The target was the transcriptional regulator SlyA, from the Terrabacteria group.

Target sequence: MLLIRKMWLDMKGVIRTARKKINTELEPFDLTGIEGDLLFLLITGSNNLRQEQLAEQLDIGKAVVSRAVDSLESKGYVIRTRHTIDKRAYVISLTDKALKISHCITDIYDNLYNIARTGIADKDFIFVESLLSRISKNLQHNGDNSD

Starting binder sequence: SSDEDAEELQKELKELAKDLEDLYKEKKSKFKNMMQVPELIKFLAKIAKEGKADPELIRLTLELLAIKMESDDPEIKKARRRVKRVARKAKKLE

Modelled complex:
């Protein structure tokens, strides 16, 4: 119990520091952290995602995504159209304005990743990621570990 | 021999990386993890291209990729099983 709480505090510190660095780099583009994450996902993942997919991929609430999409649309970075079959769903696409800065956006996230990996062997970094994934699965299944 | 097994692993890794790149391009929206899967596939392609990669690095990368490739899509499920099989081959060479 004490060890897991210390690890939790360490992970929160890593996330807080990463968010602060990204947010600072996003400031020249008039983007919040969540807005940057949405753009990064659309640029690197898929440029025609439903709004619910954005929420799922970023593990954030639908209302938070809706407000961020509203803001990005008002800034001219995305367009939102209703899904042709499910009129309650929105499909989100990048505009030419967003495409023009796509390299800048991906560089912000790539540079953070490169800083974070400094002096860490690829094998060690992959191992940490695998441990975090295993811990996450244990928490989802309440420790039920079928071999 | 172990040299022949390593050569076969490397060849299979190149083929797997190519097939995964194509699968991801075709079925992006069917992947539950769009943030990490494409980066892991790109990393896999890099180590496949370099040749003679550390079998432990290959195994760890493939095991992580299998975890992140969860999907209801039958074709992605099939690819995930192939990733797991190649990871087991890499483990035997450690």
């Amino acid at each position: 119990m004490l060890l897991i709480r210390k690890m939790w505090l360490d992970m929160k510190g890593v996330i807080r520091t990463a968010r602060k660095k990204i947010n600072t780099e996003l400031e020249p583009f008039d983007l919040t952290g969540i807005e940057g994450d949405l753009l990064f996902l659309l640029i690197t993942g898929s440029n025609n995602l439903r709004q619910e997919q954005l929420a799922e991929q970023l593990d954030i609430g639908k209302a938070v995504v809706s407000r961020a999409v509203d803001s990005l649309e008002s800034k001219g970075y995305v367009i939102r159209t209703r899904h042709t079959i499910d009129k309650r769903a929105y499909v989100i696409s990048l505009t030419d304005k967003a495409l023009k800065i796509s390299h800048c956006i991906t560089d912000i996230y790539d540079n953070l990743y490169n800083i974070a990996r400094t002096g860490i062997a690829d094998k060690d970094f992959i191992f940490v990621e695998s441990l975090l994934s295993r811990i996450s699965k244990n928490l989802q299944h309440n420790g039920d570990n079928s071999d | 021999s172990s040299d022949e097994d390593a050569e076969e692993l490397q060849k299979e890794l190149k083929e797997l990386a190519k097939d995964l790149e194509d699968l991801y391009k075709e079925k992006k929206s069917k992947f539950k993890n769009m943030m990490q899967v494409p980066e892991l596939i790109k990393f896999l392609a890099k180590i496949a291209k370099e040749g003679k990669a550390d079998p432990e690095l290959i195994r760890l990368t493939l095991e992580l990729l299998a975890i992140k490739m969860e999907s209801d899509d039958p074709e992605i499920k099939k690819a995930r099983r192939r990733v797991k099989r190649v990871a087991r081959k890499a483990k035997k060479l450690e």

Every structure and outcome here came from computation, and none was measured in an experiment.

## Variant 1

We began with S29N/M34Q/K68Y, which was predicted to bind far less avidly than the starting design. In the binder, Ser29 had only grazed the target's Gln53, and Lys68 had hydrogen-bonded to its Ser133. Binder Met34, in helix 2, had nestled among the target's Leu41, Ser46, Leu49 and Gln57. The variant could not be placed reliably on the target. A polar glutamine beside two leucines was one suspect, but any of the edits could have contributed.

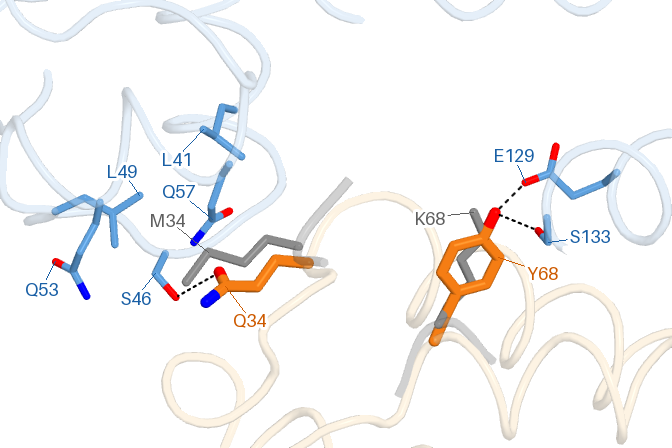
M34Q and K68Y near the target's Leu41, Leu49, Gln57 and Ser133, with old side chains in gray, new ones in orange and target residues in blue. Here and below, any dashes link polar atoms that lie close in one sampled model; a bond that most other predictions lack is treated as absent in the text.

## Variant 2

Carrying K28E/L64F/K68P, the binder was expected to attach much less firmly. Its Lys28, in helix 1, had hydrogen-bonded to the backbone of target Gly45, while its Leu64, in helix 3, had rested against the target's Ile126, Glu129 and Ser130. No trustworthy complex emerged. Glutamate cannot donate a hydrogen bond as lysine does, phenylalanine needs more room, and proline disrupts helices, so there were three plausible causes.

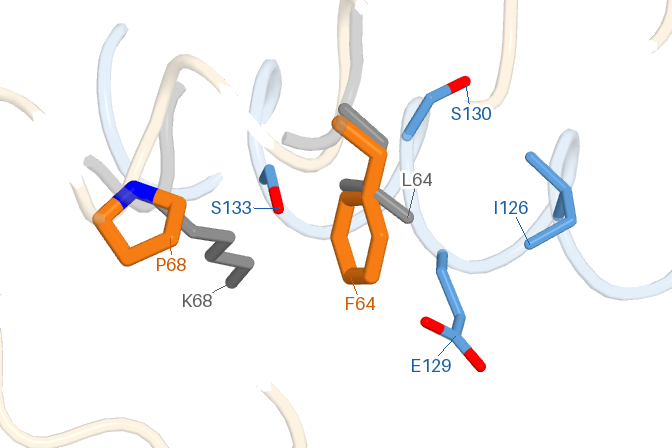
L64F and K68P near the target's Ile126, Glu129, Ser130 and Ser133, with the variant overlaid on the earlier design's pose.

## Variant 3

With F31A/L57Y swapped in, we ended up with a weaker predicted binder. Its Phe31, in the loop after helix 1, had made a backbone hydrogen bond to target Gln57, and its Leu57, in helix 3, had leaned on the target's Asp122 and Lys123. The variant's position on the target was uncertain, leaving no new contacts to interpret.

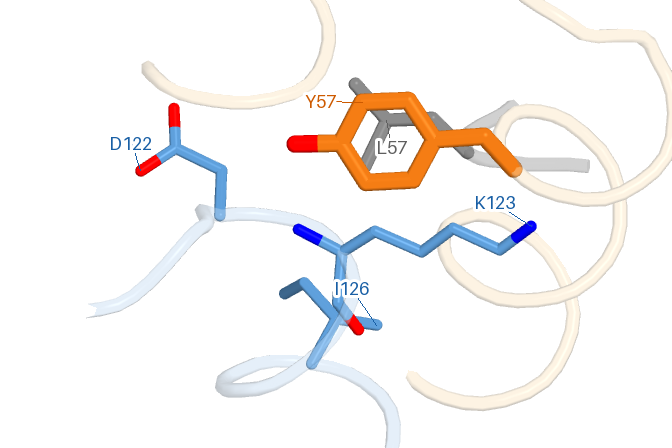
L57Y beside the target's Asp122, Lys123 and Ile126.

## Variant 4

The binder bearing L57Y alone outperformed the running best in the predictions, and took its place. The tyrosine kept the contacts with the target's Asp122 and Lys123 and also reached Ile126. A ring with a polar tip seemed well suited to this partly charged, partly greasy patch. The gain came even though binder Met35 left target Leu58, binder Glu56 lost its salt bridge to target Lys123, and binder Lys68 lost its hydrogen bond.

This also pointed to F31A as the trouble in the previous variant. Alanine has the same backbone groups, so the phenylalanine ring may have been holding the loop in shape.

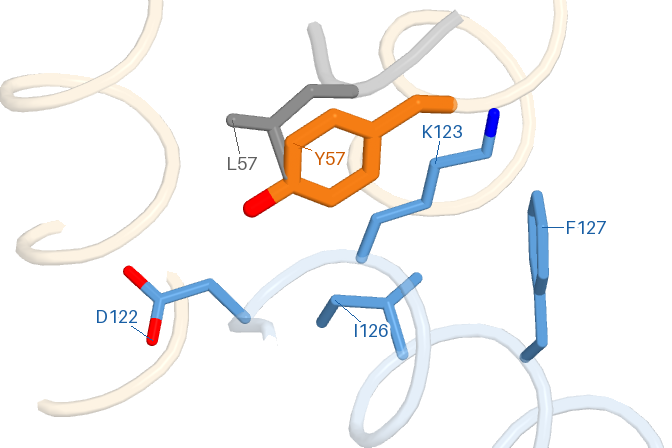
L57Y beside the target's Asp122, Lys123, Ile126 and Phe127.

## Variant 5

The M34N variant was judged likely to bind far less avidly than the running best. Binder Met34 had been lying against the target's Leu41, Gly45, Leu49 and Gln57, with a backbone hydrogen bond to that glutamine. This single edit was enough to leave the complex without a dependable arrangement. Together with the earlier glutamine, it suggested that a polar amide was a poor substitute for a long, flexible, hydrophobic side chain here.

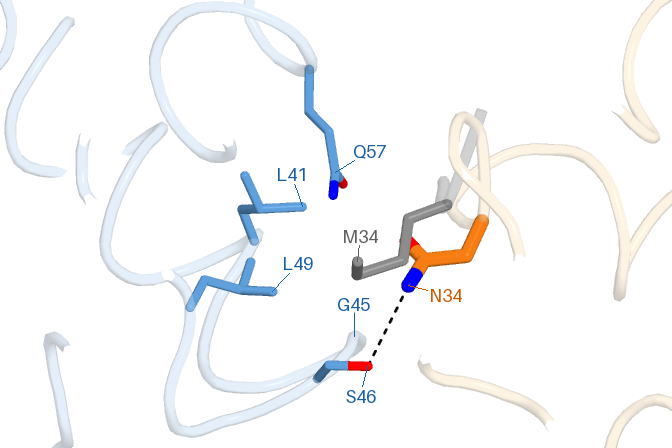
M34N among the target's Leu41, Gly45, Ser46, Leu49 and Gln57.

## Variant 6

Carrying K46S/L60I, the binder was predicted to hold on less firmly. Its Lys46, in helix 2, had formed a salt bridge with target Asp122, which the short, neutral serine could not replace. In helix 3, Ile60 settled against target Phe127, where leucine had only brushed the surface, but binder Leu64 lost touch with target Ser130. The missing charge pair probably outweighed the new contact, although neither edit was tested alone.

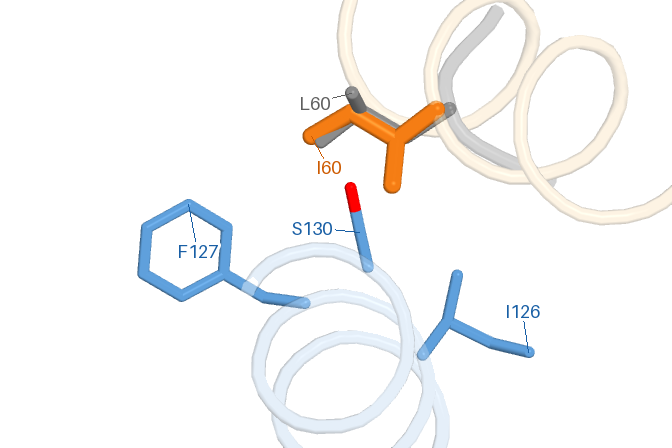
L60I beside the target's Ile126, Phe127 and Ser130.

## Variant 7

Swapping in Y24M/K32Q gave a much weaker predicted binder, with no convincing placement on the target. Binder Tyr24, in helix 1, had just skimmed target Gly45, and binder Lys32, in the following loop, had hydrogen-bonded through its backbone to target Gln57. Neither side chain had much direct contact to lose, so the contacts did not explain a drop this large.

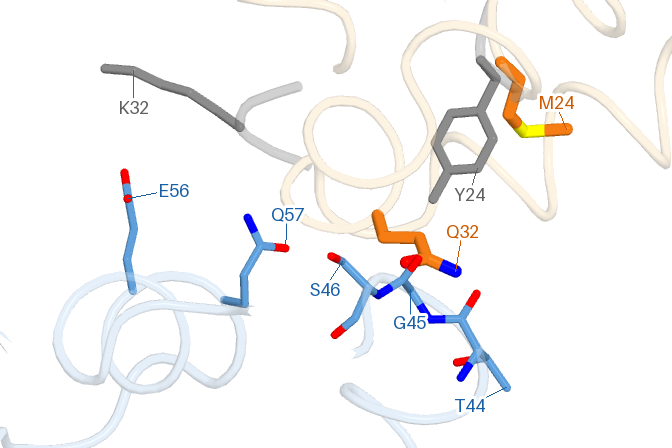
Y24M and K32Q near the target's Thr44, Gly45, Ser46, Glu56 and Gln57, with the variant superimposed on the earlier design's pose.

## Variant 8

The binder bearing L40Y/Y57R fell far short of the running best in the calculations, and again its docking was unreliable. Its Leu40, in helix 2, had made only glancing contact with target Ile126, and a tyrosine there may have been too bulky. At binder position 57, arginine removed the ring that had spanned the target's Asp122, Lys123 and Ile126. It could in principle have paired with the aspartate, but it also brought positive charge near the lysine.

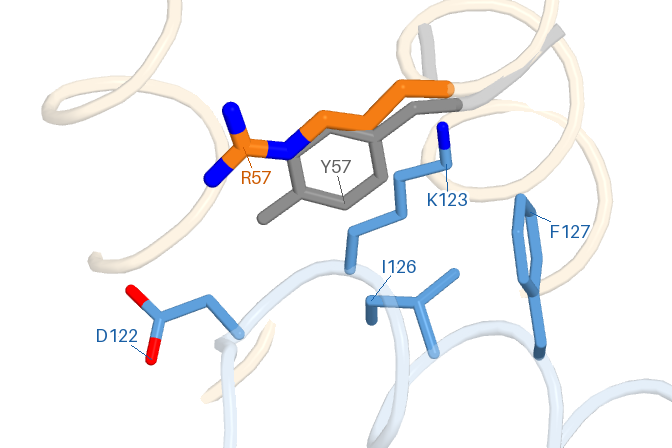
Y57R near the target's Asp122, Lys123, Ile126 and Phe127, with the variant overlaid on the earlier design's pose.

## Variant 9

The F43G/E56D variant was expected to bind less avidly than the running best. Binder Phe43, in helix 2, had covered the target's Asp122 and Ile126, and glycine kept neither contact. Binder Asp56 gained only a faint touch on target Lys123, while binder Leu64 slipped off target Ser130. The likelier culprit was the glycine, which both strips away hydrophobic surface and tends to loosen a helix.

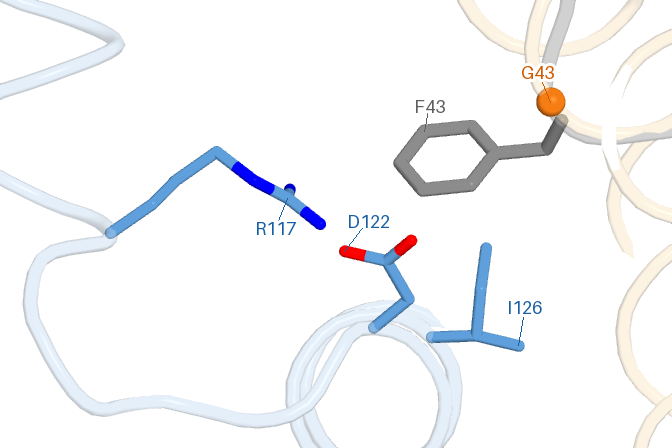
F43G near the target's Arg117, Asp122 and Ile126.

## Variant 10

With K28R/E56D/L64M, the binder was modelled as attaching less firmly. Its Arg28 reproduced the lysine's contacts with target Gly45, including the hydrogen bond, and its residue 56 had no lasting contact before or after. The visible difference was at binder position 64, where methionine kept the target's Glu129 and Ser130 but traded Ile126 for Ser133. Giving up a hydrophobic partner for a polar one may have accounted for the decline.

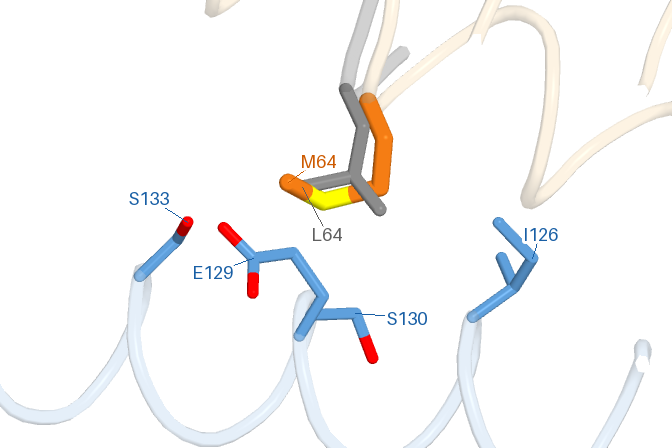
L64M beside the target's Ile126, Glu129, Ser130 and Ser133.

## Variant 11

With P38R/I67E swapped in, we ended up with a far stronger predicted binder, and both edits were carried forward. Binder Ile67, in helix 3, had by then been making no consistent contact. Glutamate there hydrogen-bonded to target Ser133 and formed a salt bridge with target Lys137, a natural match for that polar stretch.

Binder Arg38 touched target Thr44 lightly, where proline had stayed clear, and removing the proline may also have steadied helix 2. Nearby, binder Met35 gained contact with Thr44, while binder Met34 let go of target Leu49. The glutamate offered the clearest explanation, but the credit belonged to the pair.

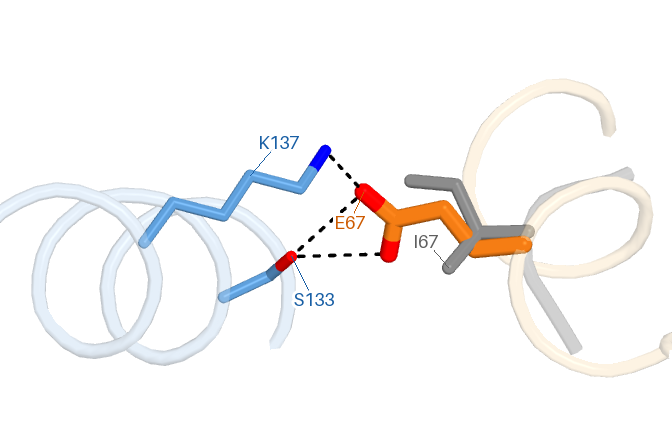
I67E beside the target's Ser133 and Lys137.

## Variant 12

The binder bearing M35L/F43I/P55L outperformed the running best in the predictions, so all three edits were kept. In helix 2, its Leu35 stayed against the target's Phe40 and Leu41 but gave up Thr44, and its Ile43 stayed against target Ile126 but gave up Asp122. Binder residue 55 had no regular contact either way. With nothing added, the contacts alone did not explain the gain. Perhaps the branched side chains fitted their hydrophobic partners more snugly, or the leucine altered the start of helix 3.

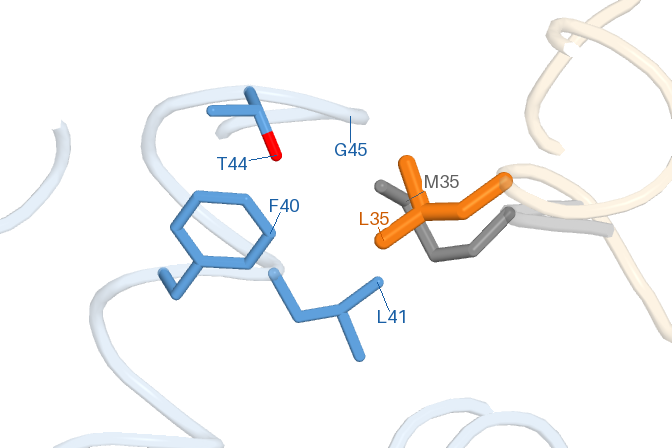
M35L near the target's Phe40, Leu41, Thr44 and Gly45.

## Variant 13

The L13V variant was predicted to bind about as well as the running best, and was not kept. Binder residue 13, in helix 1, lay away from the target as either leucine or valine, and the slightly smaller side chain was apparently tolerated.

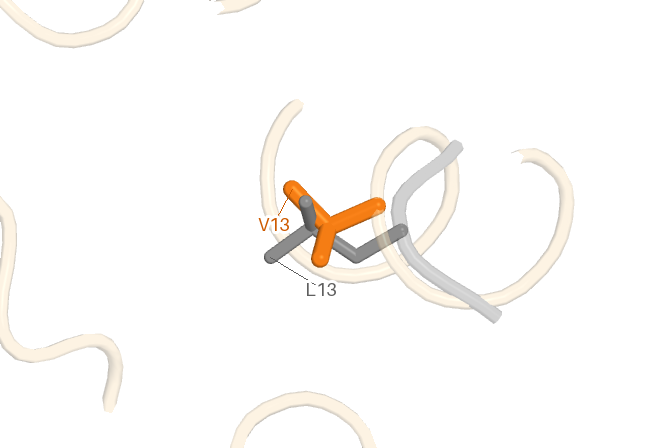
L13V in the binder, with no target residue near enough to show.

## Variant 14

Carrying S1P/A6V, the binder was expected to attach with roughly equal firmness. Both positions sat near its amino terminus, clear of the target before and after. Binder Asp54 came into closer contact with target Lys123, without evident benefit, and the running best stood.

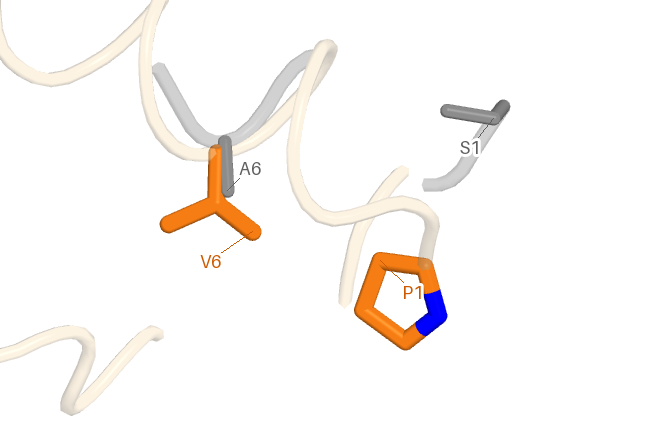
S1P and A6V, with the old binder overlaid on the new pose and no target residue close enough to draw.

## Variant 15

Swapping in K28N/L35T/L64E left a much weaker predicted binder. Its Asn28 still met target Ser46 but lost the hydrogen bond to Gly45, and its Thr35 hardly reached the target's Phe40 and Leu41. Binder Glu64 abandoned target Ile126 and put a negative charge close to target Glu129. It did hydrogen-bond to target Ser133, but binder Glu67 lost its own bond to that serine.

Small gains elsewhere, including a restored salt bridge from binder Glu56 to target Lys123, did not compensate. Lost hydrophobic contact, charge repulsion and the missing bond to Gly45 could all have contributed.

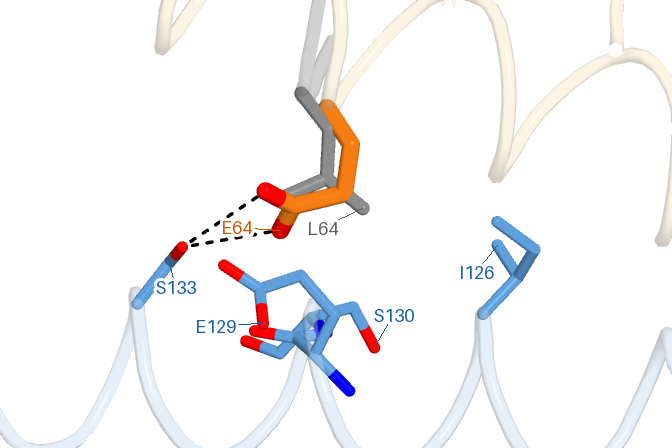
L64E beside the target's Ile126, Glu129, Ser130 and Ser133.

## Variant 16

The binder bearing D3E/Q10L/A53T performed like the running best in the calculations, and was set aside. Its positions 3 and 10, in helix 1, and 53, in the loop before helix 3, never engaged the target consistently. Once more, binder Asp54 pressed against target Lys123 with no apparent effect.

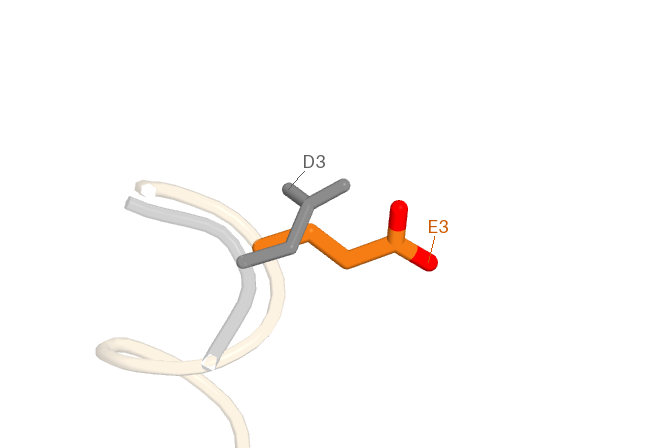
D3E in the binder, with no target residue within drawing range.

## Variant 17

The D54T/L60Y variant was judged likely to bind far less avidly than the running best. Threonine at binder position 54 removed the salt bridge to target Lys123. Binder Tyr60 kept the contact that leucine now made with target Phe127, and added Ser130. The lost charge pair may have been costly, or the ring may have crowded the interface; the two effects could not be separated.

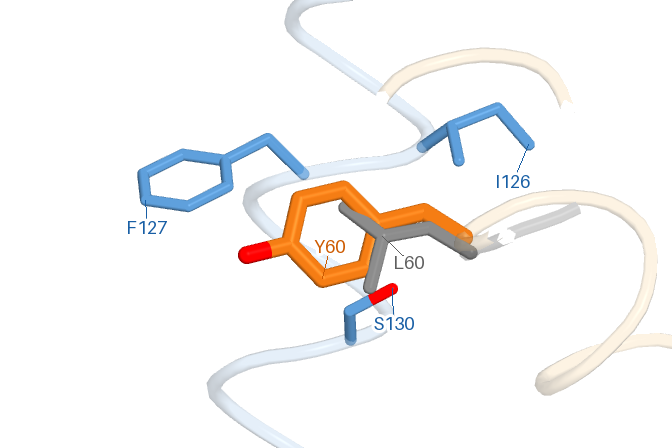
L60Y beside the target's Ile126, Phe127 and Ser130.

## The overall best design

The best design was variant 12, which carried M35L/P38R/F43I/P55L/L57Y/I67E. It was predicted to bind far more strongly than the starting design, with a confidently modelled interface.

Final binder sequence: SSDEDAEELQKELKELAKDLEDLYKEKKSKFKNMLQVRELIKILAKIAKEGKADLEYIRLTLELLAEKMESDDPEIKKARRRVKRVARKAKKLE

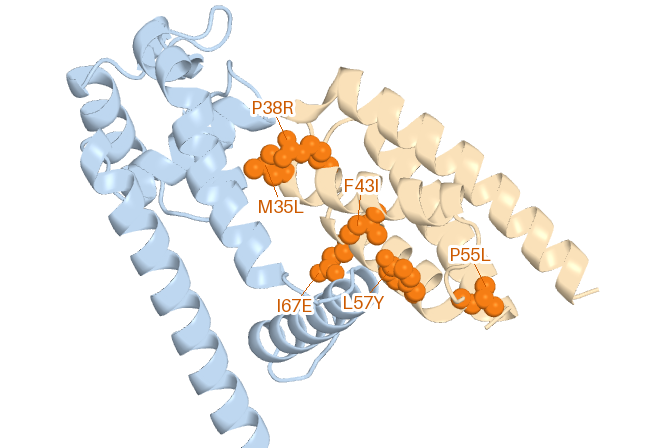
The whole final complex, with the target in pale blue, the binder in pale orange and side chains that differ from the start as orange spheres.

## What SlyA wanted from a binder

The predictions favored a binder that gripped two patches. At the first, binder position 34 called for a long hydrophobic side chain such as methionine, and Leu35 suited the target's Phe40 and Leu41. Binder Lys28 and Arg38 hydrogen-bonded to the target backbone at Gly45 and Thr44. The binder's own backbone at 29, 31, 32 and 34 held the target's Gln53 and Gln57, probably with support from the ring of binder Phe31.

At the second patch, the predictions favored hydrophobic cover for the target's Ile126 and Phe127, supplied by the binder's Ile43, Tyr57, Leu60 and Leu64. Opposite charges ringed that core: binder Lys46 met target Asp122, binder Asp54 met target Lys123, and binder Glu67 met target Lys137 while also bonding to Ser133.

The clearest thing to avoid was a polar amide at binder position 34. Less certainly, since these edits came in combinations, the predictions disfavored small side chains at binder positions 31 and 43, polar ones at 35, an acid at 64 facing target Glu129, and removal of the salt bridges. The edits tried away from the interface made little predicted difference on their own.